# Antibody Fv variants against a bacterial oxidative damage protection protein

Target, the bacterial oxidative damage protection protein: MPEADPNRLVHCKKLDRELPGLAKPPFPTDLGKFVYENVSKEAWDLWLQESVRYINTYRVDLSSREGTEFMMKQLRIWLGLEEGEQAATAWTPPEE

Starting antibody Fv: VH: EVTLKESGPALVKPTQTLTLTCTFSGFSLSTRFRGVGWIRQPPGKALEWLANIDYKDEKYYNPSLKNRLTISKDTSKNQVVLTMTNMDPVDTATYYCAREERGFADVWGQGTMVTVSS VL: DIQMTQSPSSLSASVGDRVTITCLASEDIKLMLAWYQQKPGKAPKLLIYAASLLKSGVPSRFSGSGSGTDYTLTISSLQPEDFATYYCQQVLSTPYTFGGGTKVEIK

Structure prediction before any mutation:
Amino acid sequence: MPEADPNRLVHCKKLDRELPGLAKPPFPTDLGKFVYENVSKEAWDLWLQESVRYINTYRVDLSSREGTEFMMKQLRIWLGLEEGEQAATAWTPPEE
Amino acid sequence: EVTLKESGPALVKPTQTLTLTCTFSGFSLSTRFRGVGWIRQPPGKALEWLANIDYKDEKYYNPSLKNRLTISKDTSKNQVVLTMTNMDPVDTATYYCAREERGFADVWGQGTMVTVSS
Amino acid sequence: DIQMTQSPSSLSASVGDRVTITCLASEDIKLMLAWYQQKPGKAPKLLIYAASLLKSGVPSRFSGSGSGTDYTLTISSLQPEDFATYYCQQVLSTPYTFGGGTKVEIK
Repeated sequence: MPEADPNRLVHCKKLDRELPGLAKPPFPTDLGKFVYENVSKEAWDLWLQESVRYINTYRVDLSSREGTEFMMKQLRIWLGLEEGEQAATAWTPPEE
Repeated sequence: EVTLKESGPALVKPTQTLTLTCTFSGFSLSTRFRGVGWIRQPPGKALEWLANIDYKDEKYYNPSLKNRLTISKDTSKNQVVLTMTNMDPVDTATYYCAREERGFADVWGQGTMVTVSS
Repeated sequence: DIQMTQSPSSLSASVGDRVTITCLASEDIKLMLAWYQQKPGKAPKLLIYAASLLKSGVPSRFSGSGSGTDYTLTISSLQPEDFATYYCQQVLSTPYTFGGGTKVEIK
């Protein structure tokens, strides 16, 4: 349950707007610090929705090292920090 | 494999216009948050960022050189072109192109040395 | 424009030494900082992005830290292959300015 800090605006790297950031890093890693500085609450909520699709599609075990690293890699790609294609999910919208 | 390669003249005369082409492979410039940038380095000196062009065809230039630089892309040829007008001997440098992921230059070309002299 | 002040401009160290290079931004750059290594005659190579995230394939003796305006690259145990010039770069806003570089020489 991520909390917003409505008094702390960030320039959200996902939504490209000044928006309220998170009250604290969503996790204690370097990537969590980056999210705190550069990702809004609104964008983080979008990521959380997207992350559920990965968990369900790949049966991700969030208690495992492999599962956690898979999710962190998807986050880095989603943020545009790392080259890669997002892993396919069971729900893919039609596209040309 | 991701690669970039700079091409253009090794020698130009003062006042001439330099045209450099970055030919890349292994990636698409239409990928969100991606760009290609140009960086130069005079012999024995620091790196200087010149310009970039991004996935939305937005172009950004170093203001110290703004009126001299033009950048464009041709995605059908996997090329980015930099044009620099009114060359001067102080512009003698190695010119690099690089892929930028959110501005981070994660893959660089080998660079091309451009000498400006009469 | 955001100015990047890098120090020292050069240093000499022995194999096994801990080396620290500092980069100071003229304004808060929100962790939007890269560190590059450049060996003579070669293109720069990205070591660290987003201030502290290690590029794949880069040895773990390299680490980045800092926030706001103050950033640091640390080499925990200097190796002979670490002879190079190191640059920081801010990528918060264009122009994406570089620091002046730090030449690391192995004693």

The site combined a lysine-bearing loop (Lys13, Lys14), a helix running from Asp30 to Asn38, and the stretch from Leu79 to Glu83. In the starting design, the light chain lay mainly along the helix, while CDR-H3 bridged the other two segments. All structures were computed, so every effect on binding described here is a prediction and not a measurement.

Binder residues carry the prefix H: (heavy chain) or L: (light chain), and target residues carry none. Numbering is sequential along each chain and follows no antibody scheme.

## CDR-H3 and the light-chain loops around Lys13

Trial 1 made the change H:R102I in the starting design. H:Arg102, in CDR-H3, had hydrogen-bonded to the backbones of Lys13 and Leu79 and rested against Lys13 and Gly80. The predicted effect was strongly negative, and the starting design was retained. The variant could not be placed reliably on the target. Isoleucine is short, branched and unable to donate side-chain hydrogen bonds, so it probably failed to link the two target segments.

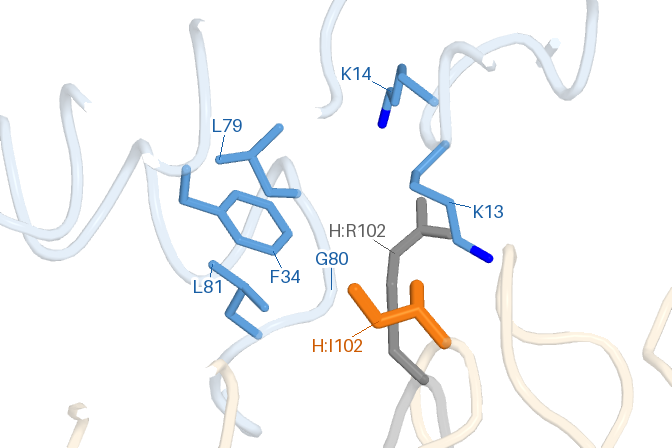
H:R102I is shown near Lys13, Lys14, Phe34 and Leu79 to Leu81, with the old side chain gray, the new one orange and target residues blue. Throughout, dashed lines are the polar contacts of just the one model drawn; the description keeps to bonds found in a majority of the models.

Trial 2 applied H:E101L + L:L92R. H:Glu101, in CDR-H3, had only grazed Gly80 and Glu83, and L:Leu92, in CDR-L3, had been in marginal contact with Lys13. The pair had a large positive predicted effect and was carried forward as the best design so far. H:Leu101 settled against Glu82 and Glu83, while L:Arg92 sat near the similarly charged Lys13. H:Arg102 also reached Leu81, and L:Lys30 formed a salt bridge with Glu37. Replacing a carboxylate with a nonpolar side chain beside an acidic loop plausibly helped, although neither change was tested alone.

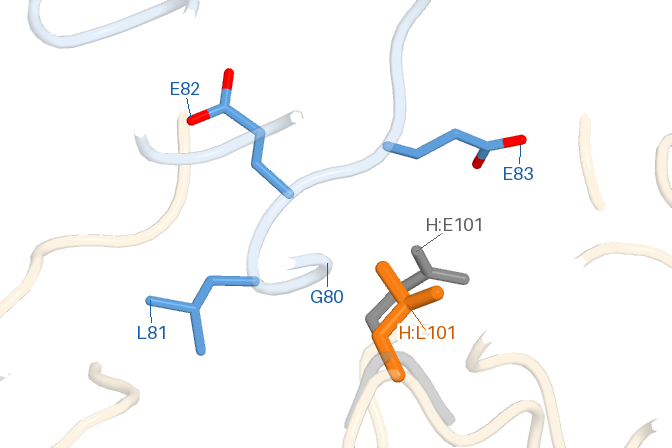
H:E101L is shown beside target residues Gly80, Leu81, Glu82 and Glu83.

In trial 3, L:M32N replaced a CDR-L1 methionine that had lain against Lys13 and Phe34. The predicted effect was positive, and the change joined the earlier pair in the best design so far. L:Asn32 hydrogen-bonded to Lys13 and Asn38, which suggests that a compact amide suited these polar neighbors better than a hydrophobic chain. Nearby, H:Arg102 lost its bond to the Leu79 backbone, and its charge now lay close to Lys13 while that of L:Arg92 no longer did.

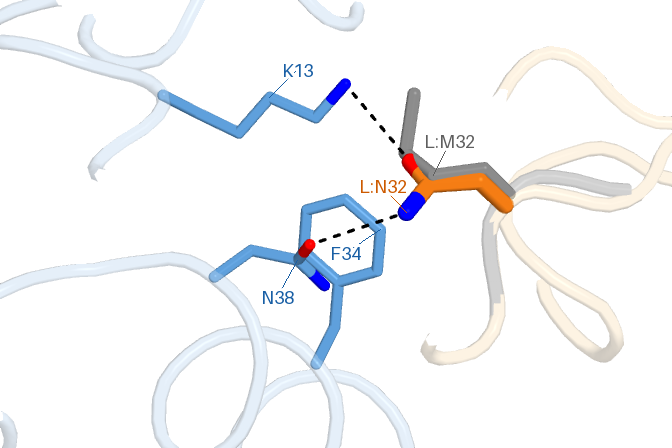
L:M32N is shown among target residues Lys13, Phe34 and Asn38.

## The light-chain framework, CDR-H1 and CDR-H2

Trial 4 tested L:Y49Q at a framework tyrosine that had leaned on Leu81 and hydrogen-bonded to Glu82. Relative to the best design so far, the predicted effect was negative, and the change was dropped. L:Gln49 bonded to the Leu81 backbone but kept neither of the tyrosine's contacts. H:Arg102 also withdrew from Leu81 while regaining its Leu79 bond. The added backbone bonds apparently did not make up for less cover over the leucine and the lost link to Glu82.

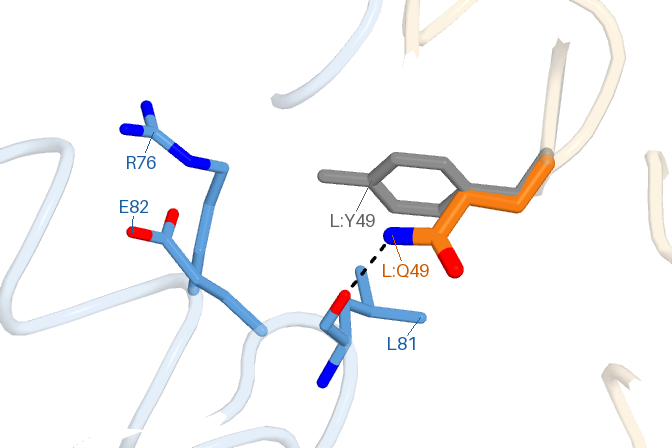
L:Y49Q is shown with target residues Arg76, Leu81 and Glu82.

Trial 5 combined H:R34S + H:Y55G. H:Arg34, in CDR-H1, had brushed Glu83 and Gly84, and H:Tyr55, in CDR-H2, had just reached Asp16. The predicted effect was essentially neutral, and the pair was not adopted. Neither new residue held a stable contact with the target. H:Phe33 left Leu79 and H:Lys56 lost its salt bridge to Asp16, while H:Arg102 recovered its Leu79 bond. The two large side chains seemed peripheral, though small gains and losses may have cancelled.

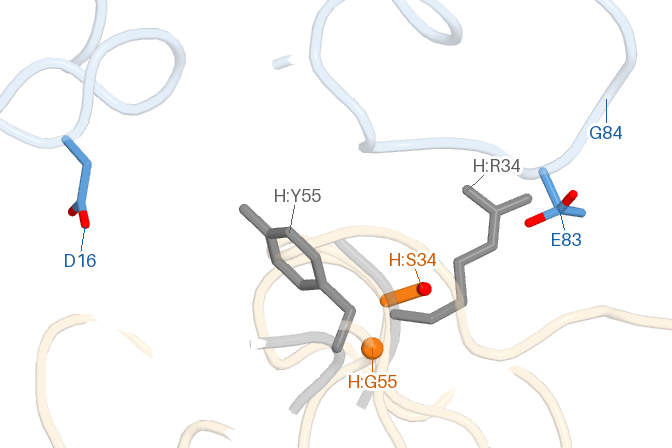
H:R34S + H:Y55G is shown with target residues Asp16, Glu83 and Gly84.

## The Asp30 to Asn38 helix and the Lys14 loop

Trial 6 introduced H:R32A + L:N32Y. H:Arg32, in CDR-H1, had bonded to the Lys14 backbone while lying near that residue's positive charge, and L:Asn32 had bonded to Lys13 and Asn38. Together they had a strongly negative predicted effect and were discarded. H:Ala32 made no lasting contact, and L:Tyr32 pressed against Lys13, Phe34 and Asn38 without the amide's hydrogen bonds. Packing was also lost between H:Phe33 and Leu79 and between L:Lys30 and Glu37. A bulky ring in a polar spot was a plausible cause, but the alanine's share could not be separated.

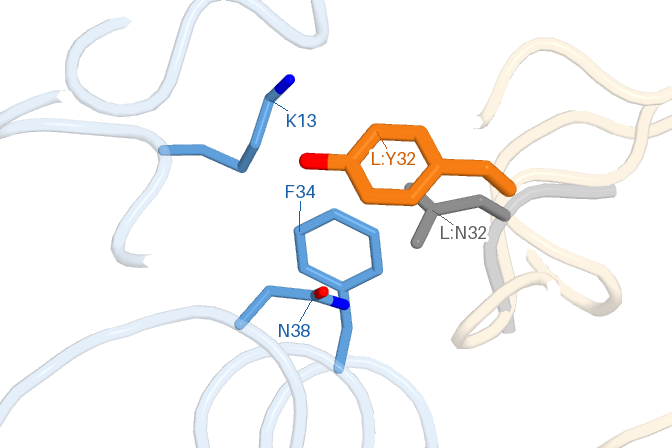
L:N32Y is shown among target residues Lys13, Phe34 and Asn38.

Trial 7, L:A50L, enlarged a CDR-L2 alanine that had sat against Phe34. The predicted effect was large and negative, so alanine stayed. L:Leu50 touched both Phe34 and Leu81, but L:Leu31 lost its contact with Glu37. The space probably accommodated little more than a methyl group, so that leucine shifted the light chain's fit on the helix.

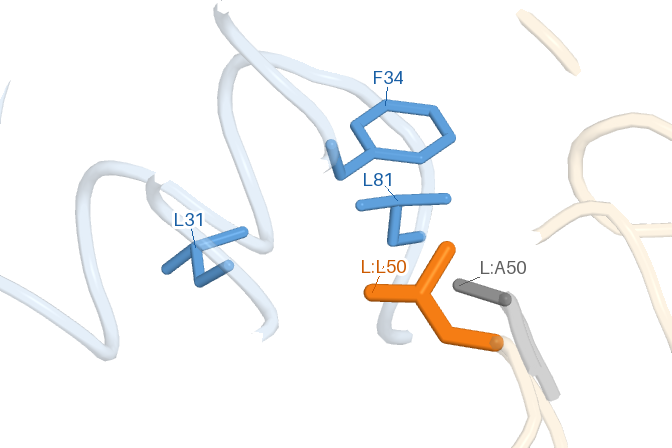
L:A50L is shown with target residues Leu31, Phe34 and Leu81.

Trial 8 made L:S52D in the same loop, where the serine had touched Asp30 and hydrogen-bonded to it. This change was negative in its predicted effect and was not kept. L:Asp52 remained against Asp30 but lost the hydrogen bond. The likely cost was the missing hydroxyl donor, together with repulsion between neighboring carboxylates.

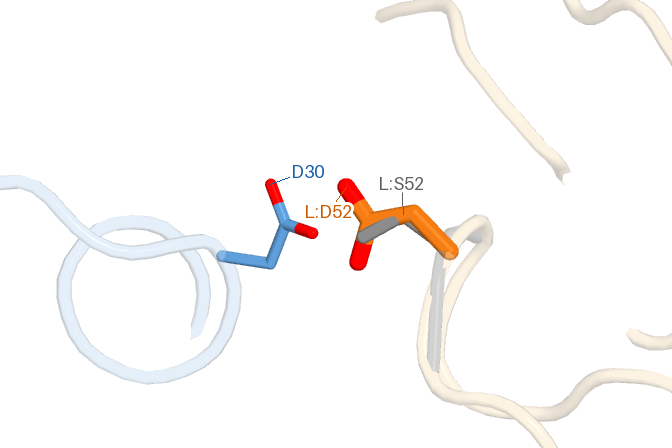
L:S52D is shown beside target residue Asp30.

In trial 9, H:R32K exchanged the arginine that bonded to the Lys14 backbone for another basic residue. The predicted effect was negligible, and the best design so far stood. H:Lys32 formed no persistent contact with the target. The arginine's hydrogen bond therefore appeared to be worth little on balance, perhaps because it came with repulsion from Lys14.

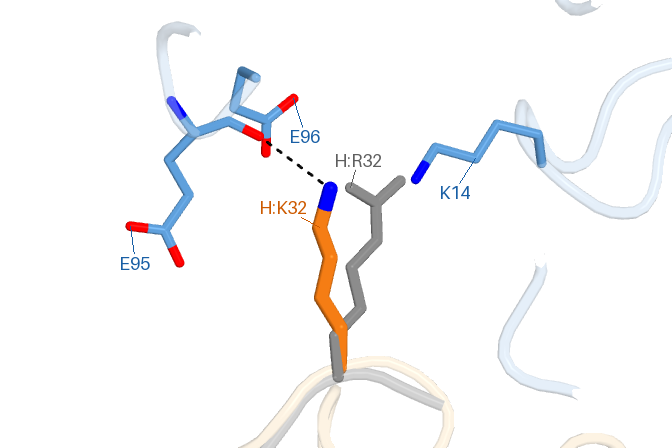
H:R32K is shown with target residues Lys14, Glu95 and Glu96.

## The surface from Arg76 to Glu83

Trial 10 placed H:L101F at the CDR-H3 leucine that rested on Glu82 and Glu83. A strongly negative predicted effect followed, and leucine was retained. H:Phe101 touched the same glutamates, but H:Arg102 and H:Phe104 both lost contact with Leu81, whose backbone instead bonded to L:Tyr49. The larger, rigid ring may have displaced the neighboring part of CDR-H3 from that leucine.

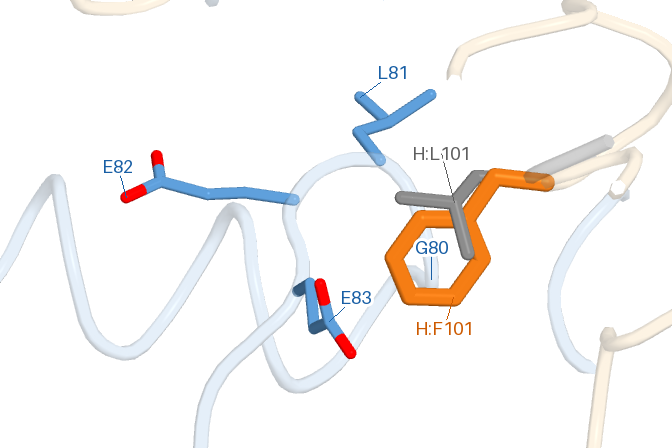
H:L101F is shown beside target residues Gly80, Leu81, Glu82 and Glu83.

Trial 11 tested L:L53R in CDR-L2, where the leucine had made only glancing contact with the target's Asp30, Leu31 and Arg76. The predicted effect was negative, and the change was set aside. L:Arg53 lay against Arg76 and formed no salt bridge with Asp30. On this patch of mixed charge, bringing two arginines together probably cost more than the closer contact returned.

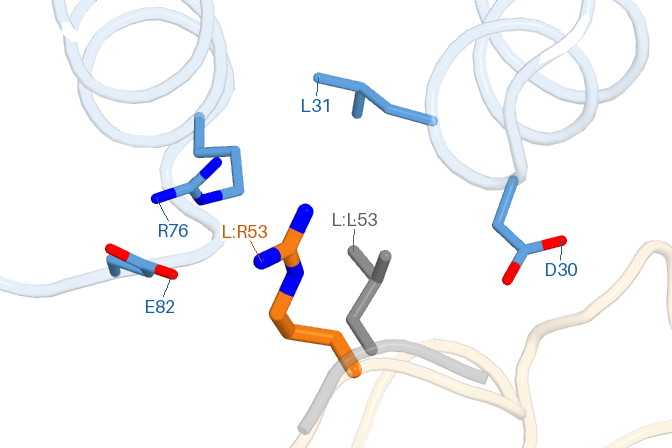
L:L53R is shown with target residues Asp30, Leu31, Arg76 and Glu82.

Trial 12 paired H:K56A + H:F104R. H:Lys56, in CDR-H2, had formed a salt bridge with Asp16, and H:Phe104, in CDR-H3, had lain against Leu81. With a negative predicted effect, the pair was not carried forward. H:Ala56 had no stable target contact. H:Arg104 still touched Leu81 and added a bond to its backbone, but H:Arg102 moved off that leucine. The lost salt bridge, the charge placed beside a hydrophobic residue, or both could have been responsible.

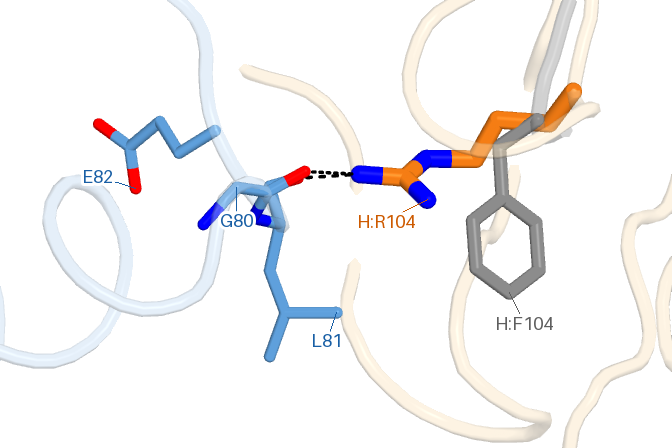
H:F104R is shown beside target residues Gly80, Leu81 and Glu82.

## The light-chain loops along the helix, and CDR-H1

Trial 13 applied L:N32R + L:R92F. L:Asn32 had held its hydrogen bonds to Lys13 and Asn38, whereas L:Arg92 had only skimmed His11. The predicted effect was strongly negative, and neither change was kept. L:Arg32 bonded to Asn38 and the His11 backbone but set its positive charge next to Lys13, and L:Phe92 found no steady partner. As with methionine and tyrosine, a larger side chain at light-chain position 32 lacked the bond to Lys13. That may explain the loss, although the change at position 92 could have contributed.

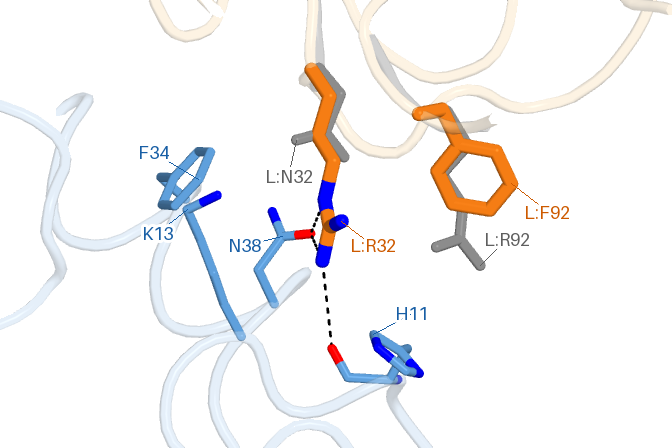
L:N32R + L:R92F is shown with target residues His11, Lys13, Phe34 and Asn38.

Trial 14, L:S52V, replaced the serine bonded to Asp30 with a nonpolar residue. Its predicted effect was negative, and serine remained. L:Val52 touched Asp30 without a hydrogen bond, and L:Leu53 moved onto the target's Leu31. Since uncharged valine and charged aspartate both fell short, the missing hydroxyl was the simplest shared explanation.

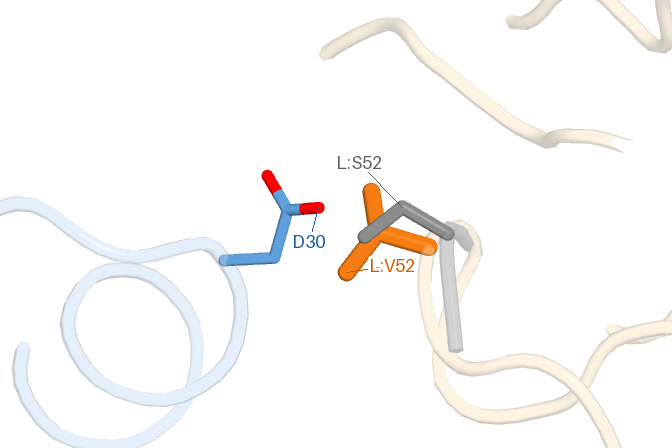
L:S52V is shown beside target residue Asp30.

Trial 15 combined H:R34K + L:L31V. H:Arg34 had been at the fringe of Glu83 and Gly84, and L:Leu31, in CDR-L1, had stretched across Lys33, Phe34 and Glu37. The combination had a negative predicted effect and was dropped. H:Lys34 gained a salt bridge to Glu83, and L:Val31 touched the same helix residues as before. However, L:Lys30 lost its salt bridge to Glu37, and the L:Gly66 backbone bonded to Lys33. The shorter valine may have altered how the light chain sat, but the contacts did not clearly explain the result.

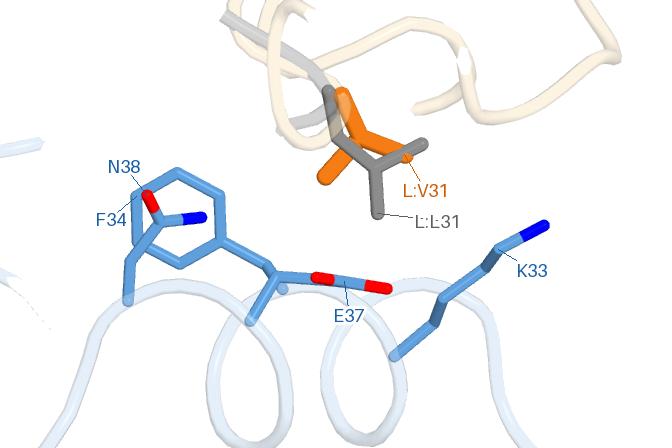
L:L31V is shown with target residues Lys33, Phe34, Glu37 and Asn38.

Trial 16 made H:R32G + L:S52D, at residues that had hydrogen-bonded to the Lys14 backbone and to Asp30, respectively. The predicted effect was large and negative, leaving the best design so far unchanged. H:Gly32 had no lasting target contact, L:Asp52 again faced the like charge of Asp30, and H:Phe33 left Leu79. The penalty exceeded that of L:S52D alone, which implicated the glycine, at least in this combination. Because lysine had given up the Lys14 bond without evident cost, added flexibility in CDR-H1 was a likelier cause than loss of that bond.

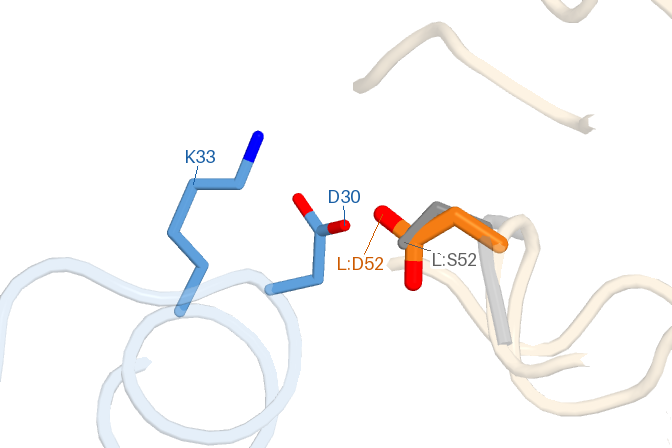
L:S52D is shown with target residues Asp30 and Lys33.

## The interface as a whole

The best design overall came from trial 3 and carried H:E101L + L:M32N + L:L92R. Their combined predicted effect relative to the start was strongly positive.

Final Fv: VH: EVTLKESGPALVKPTQTLTLTCTFSGFSLSTRFRGVGWIRQPPGKALEWLANIDYKDEKYYNPSLKNRLTISKDTSKNQVVLTMTNMDPVDTATYYCARELRGFADVWGQGTMVTVSS VL: DIQMTQSPSSLSASVGDRVTITCLASEDIKLNLAWYQQKPGKAPKLLIYAASLLKSGVPSRFSGSGSGTDYTLTISSLQPEDFATYYCQQVRSTPYTFGGGTKVEIK

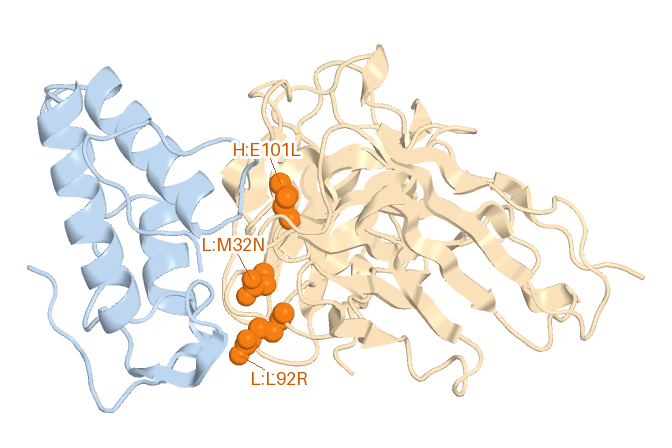
The whole final complex is shown with the target pale blue, the binder pale orange and the side chains that differ from the start as orange spheres.

In the heavy chain, the predictions favored a CDR-H3 that spanned Lys13 and the Gly80 to Glu83 loop. This called for a long hydrogen-bond donor at H:Arg102, which also formed a salt bridge with Asp16, and a medium-sized aliphatic residue at H:Leu101. H:Arg99 paired with Glu83 but was never varied. Leu81 was best left covered by H:Arg102, H:Phe104 and the aromatic L:Tyr49. The rim was more tolerant, accepting H:R32K or H:R34S + H:Y55G.

Along the helix, the predictions favored small, closely matched side chains: an amide at L:Asn32 for Lys13 and Asn38, a methyl group at L:Ala50 against Phe34, and a hydroxyl at L:Ser52 for Asp30. Support for keeping L:Leu31, L:Arg92 and H:Lys56 came only from paired changes. The predictions argued against extra bulk at H:Leu101, L:Ala50 and probably L:Asn32, against an acid facing Asp30 or a base facing Arg76, and against trading packing around Leu81 for hydrogen bonds to its backbone.